# Shaping a minibinder against a cyanobacterial NUDIX hydrolase

Target, a NUDIX hydrolase from Cyanobacteriota: MAKITTLSIPQSAVIPYRIQDGKLEILLITSSGGKRWIIPKGMIEIFMKPHDSAAKEAWEEAGVVGEVSETPIGTYSYKKSGCTFLVEVFALRVDTVFHHWPEAKIRKREWLSYKQAIKRIEESDLKQILLEFPLHIMSV

Starting binder, 91 residues: MKKLTEEQIERRKKYKLYAEILSIAYEEDGDHEFAEELRKLKTYDVDDEVVDIFIDFFKKFMNASDDEIKELKKDFKKEVKKELKKYEKEQ

Computed backbone of the complex, before any changes:
């Protein structure tokens, strides 16, 4: 089958989170254009499992490291220039926040309450994944 | 006989994937001839300079707004066609 526009090009992403004083907080970053708040996301490295690749993006884009879930907590898709991308989303429990990281000069990051993170995200399918997020992290 | 490092092999796999994605993008523009050239180019044993051109452009492509992307694709096409001439002359 040669329907390229129906094929999904895989990407992976993480929702970086922490529990502060019993409350769920989500880390968001700005897009490279600086106008939108998003989660760390990128193309999957060829020799890497999707969840490991997403954790690498969290380090590069957001300066955080931690424990990433081995299975996706959701997926969403988007189109760019005739290509369809399918994003697998994983949960990242943040252990360490670094002050210096690869994309620090072009990205801002912000810890938000769970409710504020939902409001900040513009992409509806991603917002839906975030709405279900507490259910996925309760089963440690 | 040239042996590639693991890093060079990984970068060539990225190059081939990015060339395929970019061929789709040019096909969407209706530039069928260049889309086919991209599909053919990824089957060649290209040097690191060509690989770097594709990887660097793909980063710009993924980060570009809809307004920026048309000019970026025009410049990329010019650069790739220049490299193709060097390759075809050596055959």
């Amino acid at each position: 089958m040669a329907k390229i526009t129906t094929l999904s090009i895989p990407q992976s992403a993480v929702i970086p989170y922490r529990i502060q004083d019993g409350k769920l907080e989500i880390l968001l970053i700005t897009s490279s254009g600086g106008k939108r708040w998003i989660i760390p996301k990128g193309m999957i490295e060829i020799f890497m499992k999707p969840h490991d690749s997403a954790a690498k993006e969290a380090w590069e884009e957001a300066g955080v490291v931690g424990e990433v879930s081995e299975t996706p907590i959701g997926t969403y898709s988007y189109k760019k220039s005739g290509c369809t991308f399918l994003v697998e989303v994983f949960a990242l429990r943040v252990d360490t926040v670094f002050h210096h990281w690869p994309e620090a000069k072009i990205r801002k990051r912000e810890w938000l309450s769970y409710k504020q993170a939902i409001k900040r995200i513009e992409e509806s399918d991603l917002k839906q994944i975030l709405l279900e997020f507490p259910l996925h992290i309760m089963s440690v | 006989m040239k042996k590639l490092t693991e890093e060079q092999i990984e970068r060539r796999k990225k190059y081939k994937l990015y060339a395929e994605i970019l061929s789709i993008a040019y096909e969407e523009d209706g530039d069928h001839e260049f889309a086919e050239e991209l599909r053919k180019l990824k089957t060649y044993d290209v040097d690191d300079e060509v690989v770097d051109i594709f990887i660097d452009f793909f980063k710009k492509f993924m980060n570009a707004s809809d307004d920026e992307i048309k000019e970026l694709k025009k410049d990329f096409k010019k650069e790739v066609k220049k490299e193709l001439k060097k390759y075809e002359k050596e055959q």

The target site combines a nonpolar surface (Leu7, Ile9, Met43, Cys83, Phe85), a turn from Lys79 to Gly82, a loop bearing Ile46 and Phe47, and charged residues near Ser32. The binder approaches mainly with helices 1 and 3. Below, target residues are labelled as such; all others belong to the binder.

All structures and outcomes are computed, and none is confirmed by experiment. Each design is built on and compared with the incumbent, the best design so far.

## 1. L17H + F61H

Leu17 in helix 1 grazes target Met43, and Phe61 in helix 3 rests against target Ser81. With both histidines in place, predicted binding falls sharply. No reliable pose emerges, perhaps because polar rings are poor replacements for nonpolar side chains here.

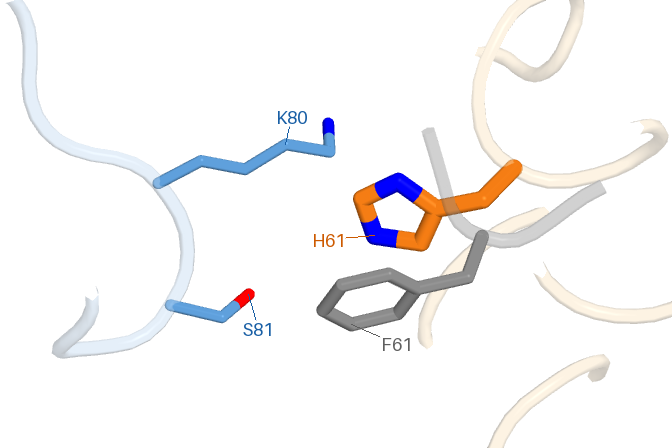
F61H is overlaid on the earlier pose, with the old side chain gray, the new one orange, and target Lys80 and Ser81 blue. Only one of the repeated predictions is pictured each time, with dashes for its possible hydrogen bonds; a bond that most other predictions lack is treated as absent in the text.

## 2. K14Q + M62Q

Lys14 in helix 1 forms a salt bridge with target Glu45, while Met62 in helix 3 lies against target Lys80 and Phe85. Following these substitutions, the binder is expected to bind more tightly, and it becomes the incumbent.

The pose shifts, bringing Tyr18 onto target Ile9, and Gln14 only brushes target Ile44. Gln62 hydrogen bonds to target Gln11 and the target Met43 backbone, and makes a backbone hydrogen bond with target Lys80. Its amide plausibly satisfies polar groups that methionine cannot, although neither substitution is tested alone.

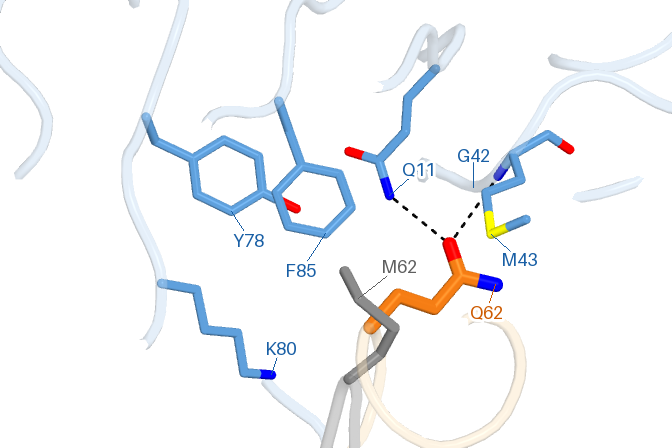
M62Q is shown among target Gln11, Met43, Lys80 and Phe85.

## 3. E28N + N63Q

Glu28 in helix 1 skims target Lys79 and Gly82; Asn63 in helix 3 makes a backbone hydrogen bond with target Ser32. Owing to this pair, the modelled complex weakens greatly. Its geometry is uncertain, and the modest original contacts do not explain the loss.

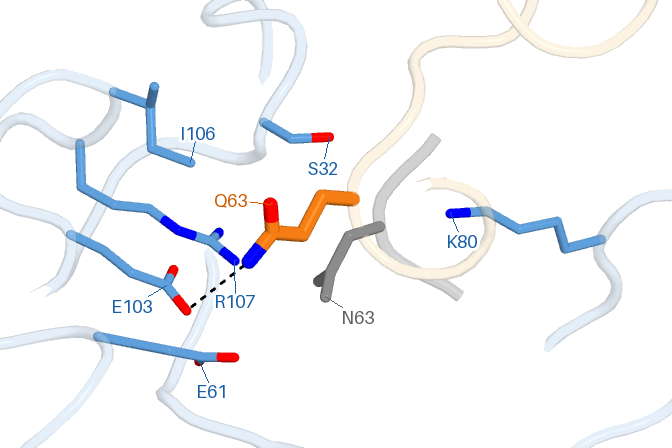
N63Q is shown near target Ser32, Glu61 and Glu103.

## 4. E28N + F61Y + Q62N + A64R

Glu28 borders the target turn, Phe61 nestles among target Lys80, Ser81, Cys83 and Phe85, and Gln62 reaches target Gln11. Ala64, in the following loop, has a backbone bond to target Lys80. The predicted effect is that binding gets much weaker. No convincing pose remains; among several possible causes, asparagine may be too short to reproduce glutamine's bonds.

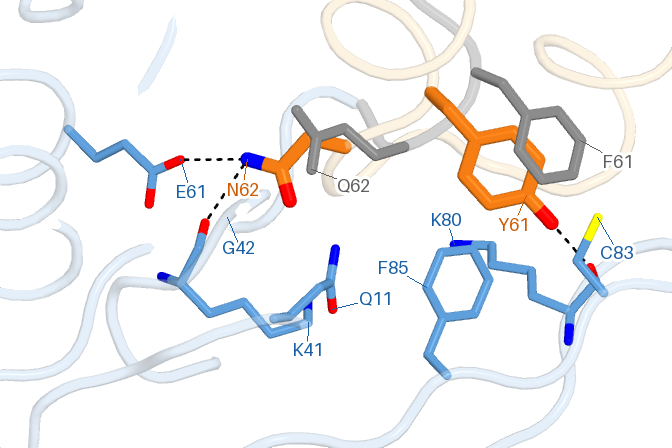
Q62N and F61Y appear with target Gln11, Lys80, Cys83 and Phe85.

## 5. Q14M + F58M + F61Q + Q62M

Gln14 brushes target Ile44, and Phe58 in helix 3 covers target Ile9, Met43 and Cys83. Phe61 and Gln62 both meet target Lys80 and Phe85. In this variant, the binder's predicted hold is far weaker. Its placement is unresolved, possibly because the Phe61 ring and Gln62 amide disappear together.

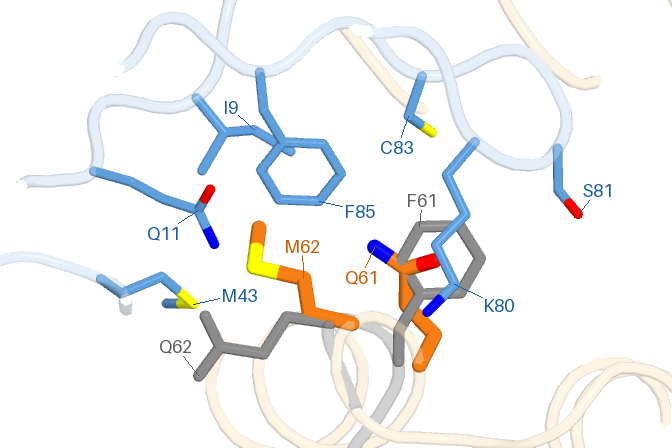
Q62M and F61Q are overlaid on the earlier pose beside target Gln11, Met43, Lys80 and Phe85.

## 6. E10T + F58W

Glu10 in helix 1 leans on target Ile46 and Phe47, and Phe58 occupies the nonpolar surface around target Met43. This variant's engagement is expected to fade markedly. There is no dependable pose, but tryptophan may crowd that surface, or threonine may fall short of the loop.

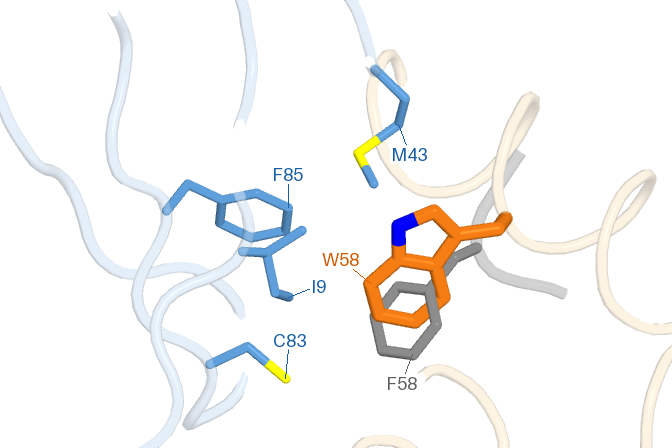
F58W is shown with target Ile9, Met43, Cys83 and Phe85.

## 7. Y18D + E28A + K59I + F61S

Tyr18 in helix 1 covers target Ile9 and Met43, and Lys59 in helix 3 grazes the latter. Glu28 and Phe61 flank the target turn. With these substitutions in place, computed binding falls steeply. No clear arrangement is found; trading two aromatic rings for small polar groups probably strips away nonpolar packing.

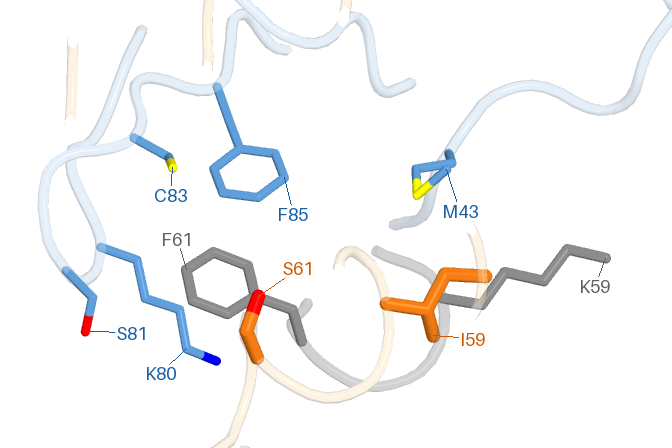
F61S and K59I are overlaid on the earlier pose near target Met43, Lys80 and Phe85.

## 8. D67E

Asp67 in helix 4 has no lasting contact with the target. Following D67E, the binder is predicted to bind about as tightly as the incumbent, which is retained. Glu67 also finds no steady partner, so lengthening this acidic side chain presumably matters little.

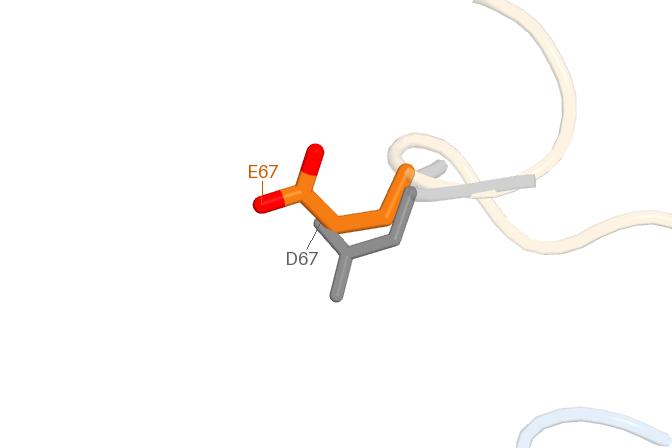
D67E is shown with no target residue close enough to draw.

## 9. R11F + L17Q + F58Y + A64I

Arg11 in helix 1 just reaches target Ile46, and Leu17 skims target Leu7, Ser8 and Pro10. Phe58 sits on the nonpolar surface, and Ala64 bonds to target Lys80. Owing to these changes, the predicted complex weakens severely. The pose is unreliable; burying the Tyr58 hydroxyl is one possible cost.

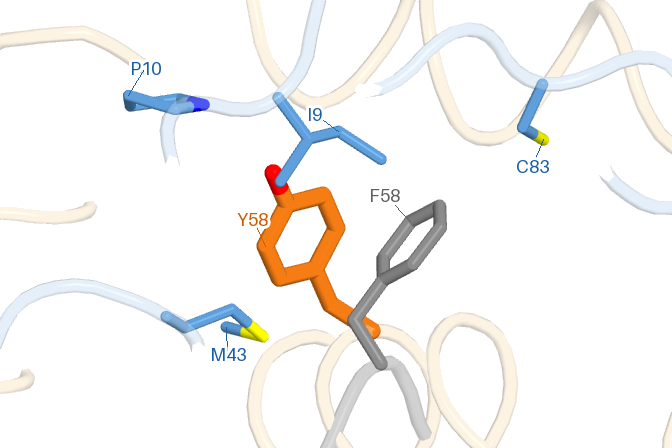
F58Y is overlaid on the earlier pose with target Ile9, Pro10, Met43 and Cys83.

## 10. N63Q + S65Y

Asn63 bonds to target Ser32, and loop residue Ser65 lightly touches target Gly33. The expected effect is that binding gets far weaker, leaving no trustworthy pose. N63Q also appears in design 3, which casts suspicion on it without isolating it.

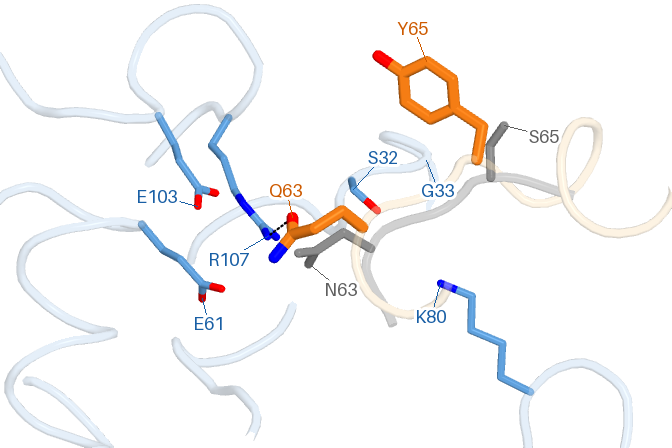
N63Q and S65Y appear near target Ser32, Gly33 and Glu103.

## 11. E7V + E20V + I21M + F58R

Along helix 1, Glu7 meets target Ile46, Glu20 meets target Leu7, and Ile21 contacts target Leu7, Ser8, Ile9 and Cys83. Phe58 shares the last two partners. This variant's modelled hold is much weaker. No settled pose results, and placing charged arginine on a nonpolar surface is a plausible cause.

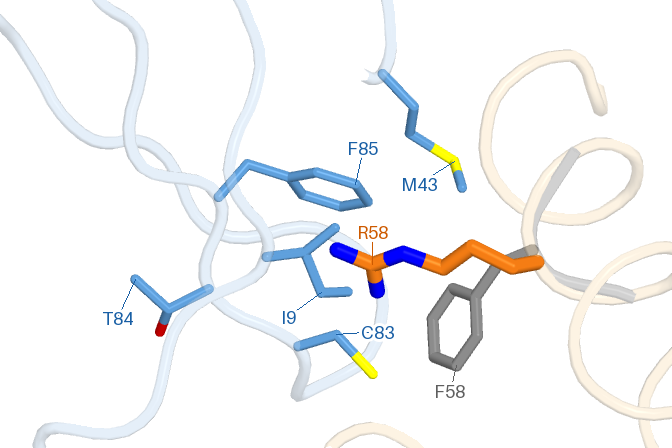
F58R is overlaid on the earlier pose among target Ile9, Met43, Cys83 and Phe85.

## 12. R11Y + K73M

Arg11 grazes target Ile46, as Lys73 in helix 4 does target Ser81. The variant's predicted engagement fades drastically. It cannot be placed reliably, an effect these faint contacts do not explain.

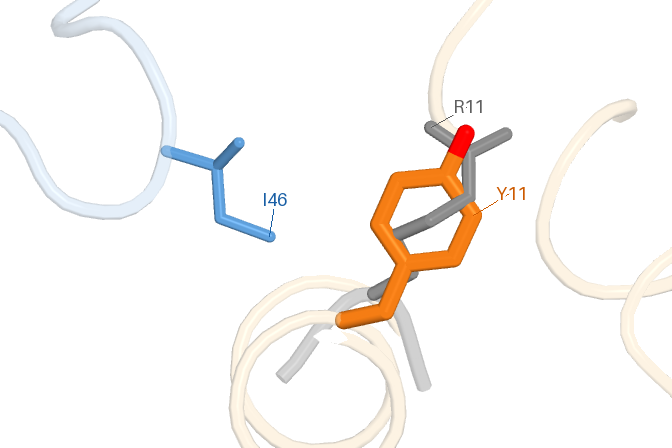
R11Y is shown beside target Ile46.

## 13. Y18L

Tyr18 lies across target Ile9 and Met43. With Y18L alone in place, predicted binding falls sharply, and no credible pose survives. Since leucine is also hydrophobic, the position seems to need something more, perhaps tyrosine's reach or flat ring.

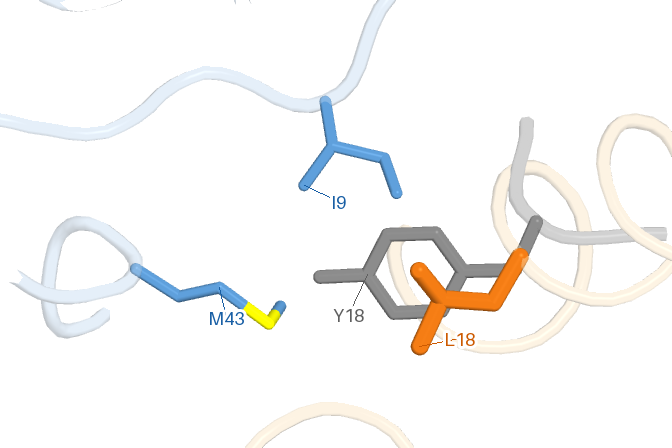
Y18L is shown with target Ile9 and Met43.

## 14. E10Y + I69D

Glu10 rests on target Ile46 and Phe47, and Ile69 in helix 4 on target Lys80 and Ser81. Following these substitutions, the binder is expected to bind less tightly.

Tyr10 keeps the loop contacts and adds hydrogen bonds to target Glu45 and the target Ile46 backbone. Asp69 exchanges packing for a salt bridge with target Lys80. However, the pose shifts: despite gains elsewhere, Tyr18 leaves target Ile9 and Glu20 leaves target Leu7. The new polar bonds apparently do not repay the lost packing.

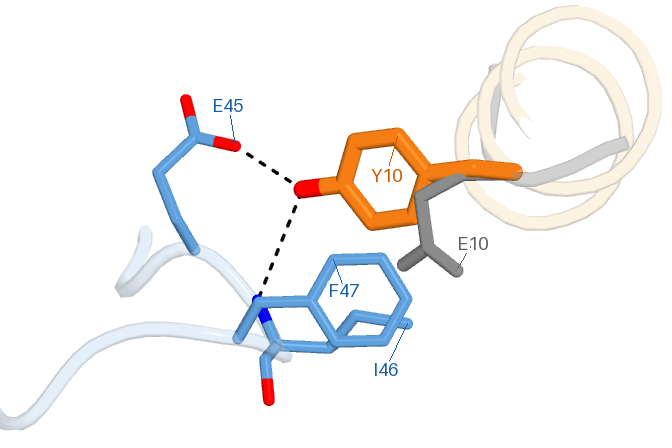
E10Y appears with target Glu45, Ile46 and Phe47, with the old binder overlaid on the new pose.

## 15. F58M

Phe58 contacts target Ile9, Met43 and Cys83. Owing to F58M, the predicted complex strengthens, making this design the incumbent.

Met58 keeps target Ile9 and Met43 as partners, and Lys73 gains a hydrogen bond to target Ser81. A flexible nonpolar chain may let the surfaces settle together better than a rigid ring does. The loss in design 5 therefore probably arises from the substitutions accompanying F58M there.

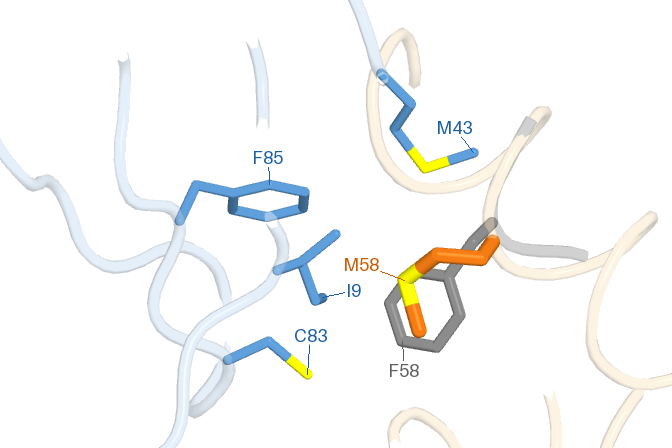
F58M is shown among target Ile9, Met43, Cys83 and Phe85.

## 16. R11K + E20M + I24M + A25V

In helix 1, Arg11 skims target Ile46, Glu20 contacts target Leu7, Ile24 grazes that same leucine, and Ala25 sits against target Gly82. The predicted effect is that binding gets weaker.

Lys11 remains marginal and both methionines meet target Leu7, but Val25 only brushes the turn. Glu28 loses a salt bridge to target Lys79, and Ile69 and Lys73 lose their interactions with target Ser81. Branched valine may be nudging the turn away.

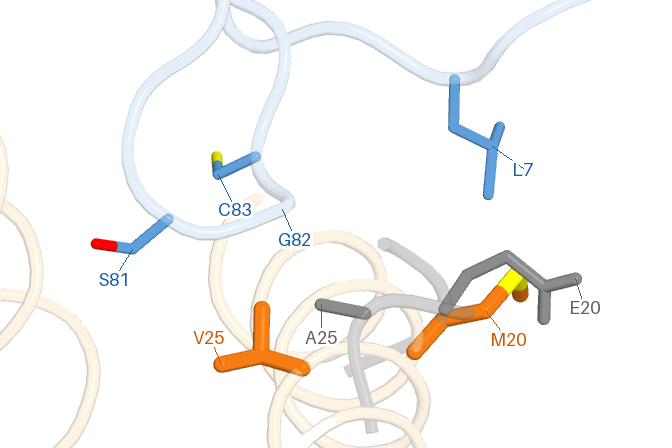
A25V and E20M appear with target Leu7, Ser81, Gly82 and Cys83.

## 17. I21A + K59L + N63K + S65D

Ile21 contacts target Leu7, Ser8, Ile9 and Cys83, and Lys59 lies on target Met43. Asn63 bonds to target Ser32, while Ser65 grazes target Gly33. In this variant, the binder's predicted hold is stronger, and it becomes the incumbent.

Lys63 keeps the backbone bond and adds salt bridges to target Glu57, Glu61 and Glu103, despite the like charge of nearby target Arg107. Ala21 still meets target Leu7 and Ile9, Leu59 covers target Met43, and Asp65 settles against target Gly33. Charge complementarity is an attractive explanation, but the four contributions cannot be separated.

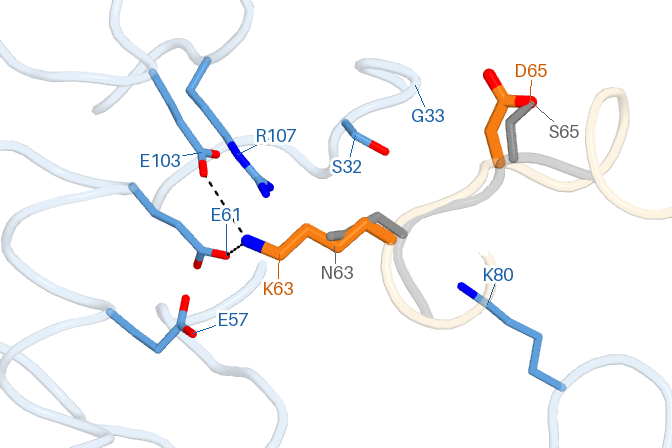
N63K and S65D appear with target Ser32, Gly33, Glu57, Glu61, Glu103 and Arg107.

## 18. F61Q

Phe61 fits among target Lys80, Ser81, Cys83 and Phe85. The F61Q variant's engagement is expected to fade.

Gln61 retains the backbone bond to target Lys80 and hydrogen bonds to target Ser81, but the ring's packing vanishes. Met58 also loses target Ile9, and Gln62 loses target Phe85, suggesting that the ring helps seat its neighbours.

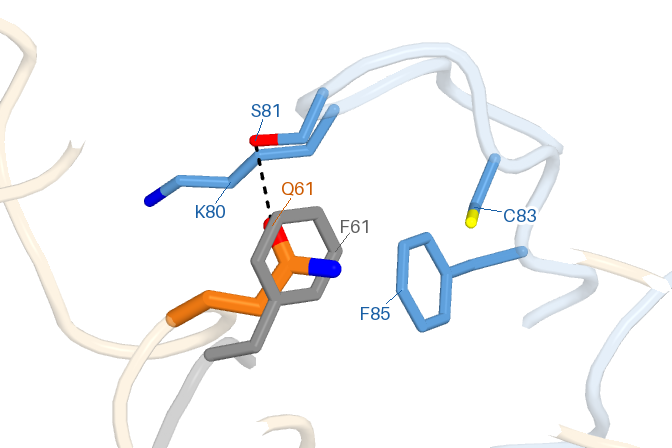
F61Q is shown with target Lys80, Ser81, Cys83 and Phe85.

## 19. E10R + L22W + I24G + A25H

Along helix 1, Glu10 contacts target Ile46 and Phe47, while Leu22, Ile24 and Ala25 meet target Cys83, Leu7 and Gly82, respectively. With these substitutions in place, computed binding falls greatly. No reliable pose is available, but the larger rings may crowd the turn, and glycine may loosen the helix.

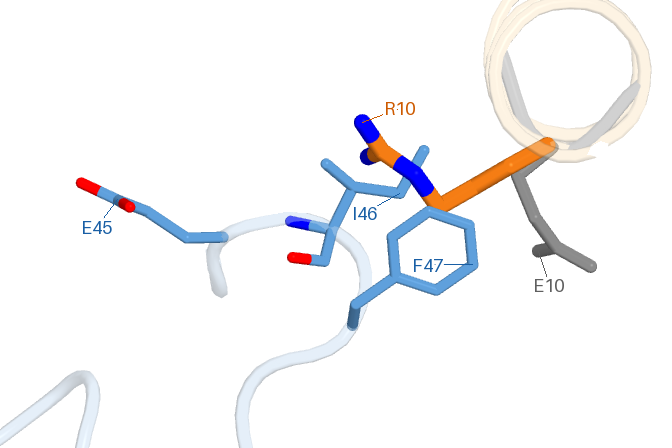
E10R is overlaid on the earlier pose near target Glu45, Ile46 and Phe47.

## What the target wants

Design 17 is the best overall, with far stronger predicted binding than the start. It carries K14Q + I21A + F58M + K59L + M62Q + N63K + S65D.

Final binder: MKKLTEEQIERRKQYKLYAEALSIAYEEDGDHEFAEELRKLKTYDVDDEVVDIFIDFMLKFQKADDDEIKELKKDFKKEVKKELKKYEKEQ

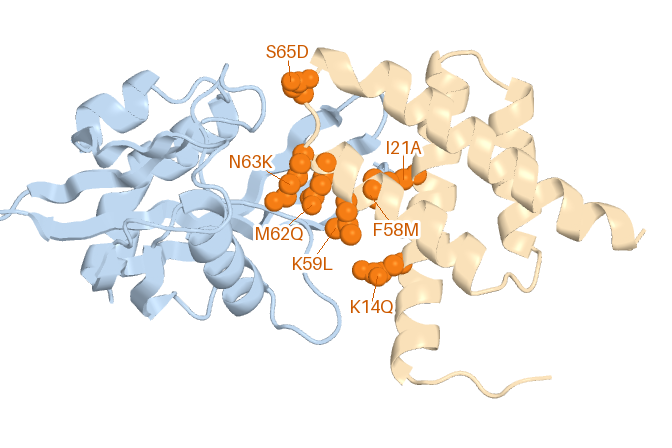
The final complex shows the target in pale blue and the binder in pale orange, with side chains that differ from the start as orange spheres.

The predictions favor a nonpolar core: Tyr18 and flexible Met58 over target Ile9 and Met43, with aromatic Phe61 against the turn. Single substitutions support each choice. Evidence from combined substitutions favors a glutamine at 62 to bond with target Gln11, a lysine at 63 facing the target glutamates, a small residue at 25 and a nonpolar one at 69.

The predictions discourage removing the rings at 18 and 61 and, less conclusively, placing bulkier or charged side chains at 58. They favor new polar bonds where the surrounding packing survives, and count against those gained at its expense.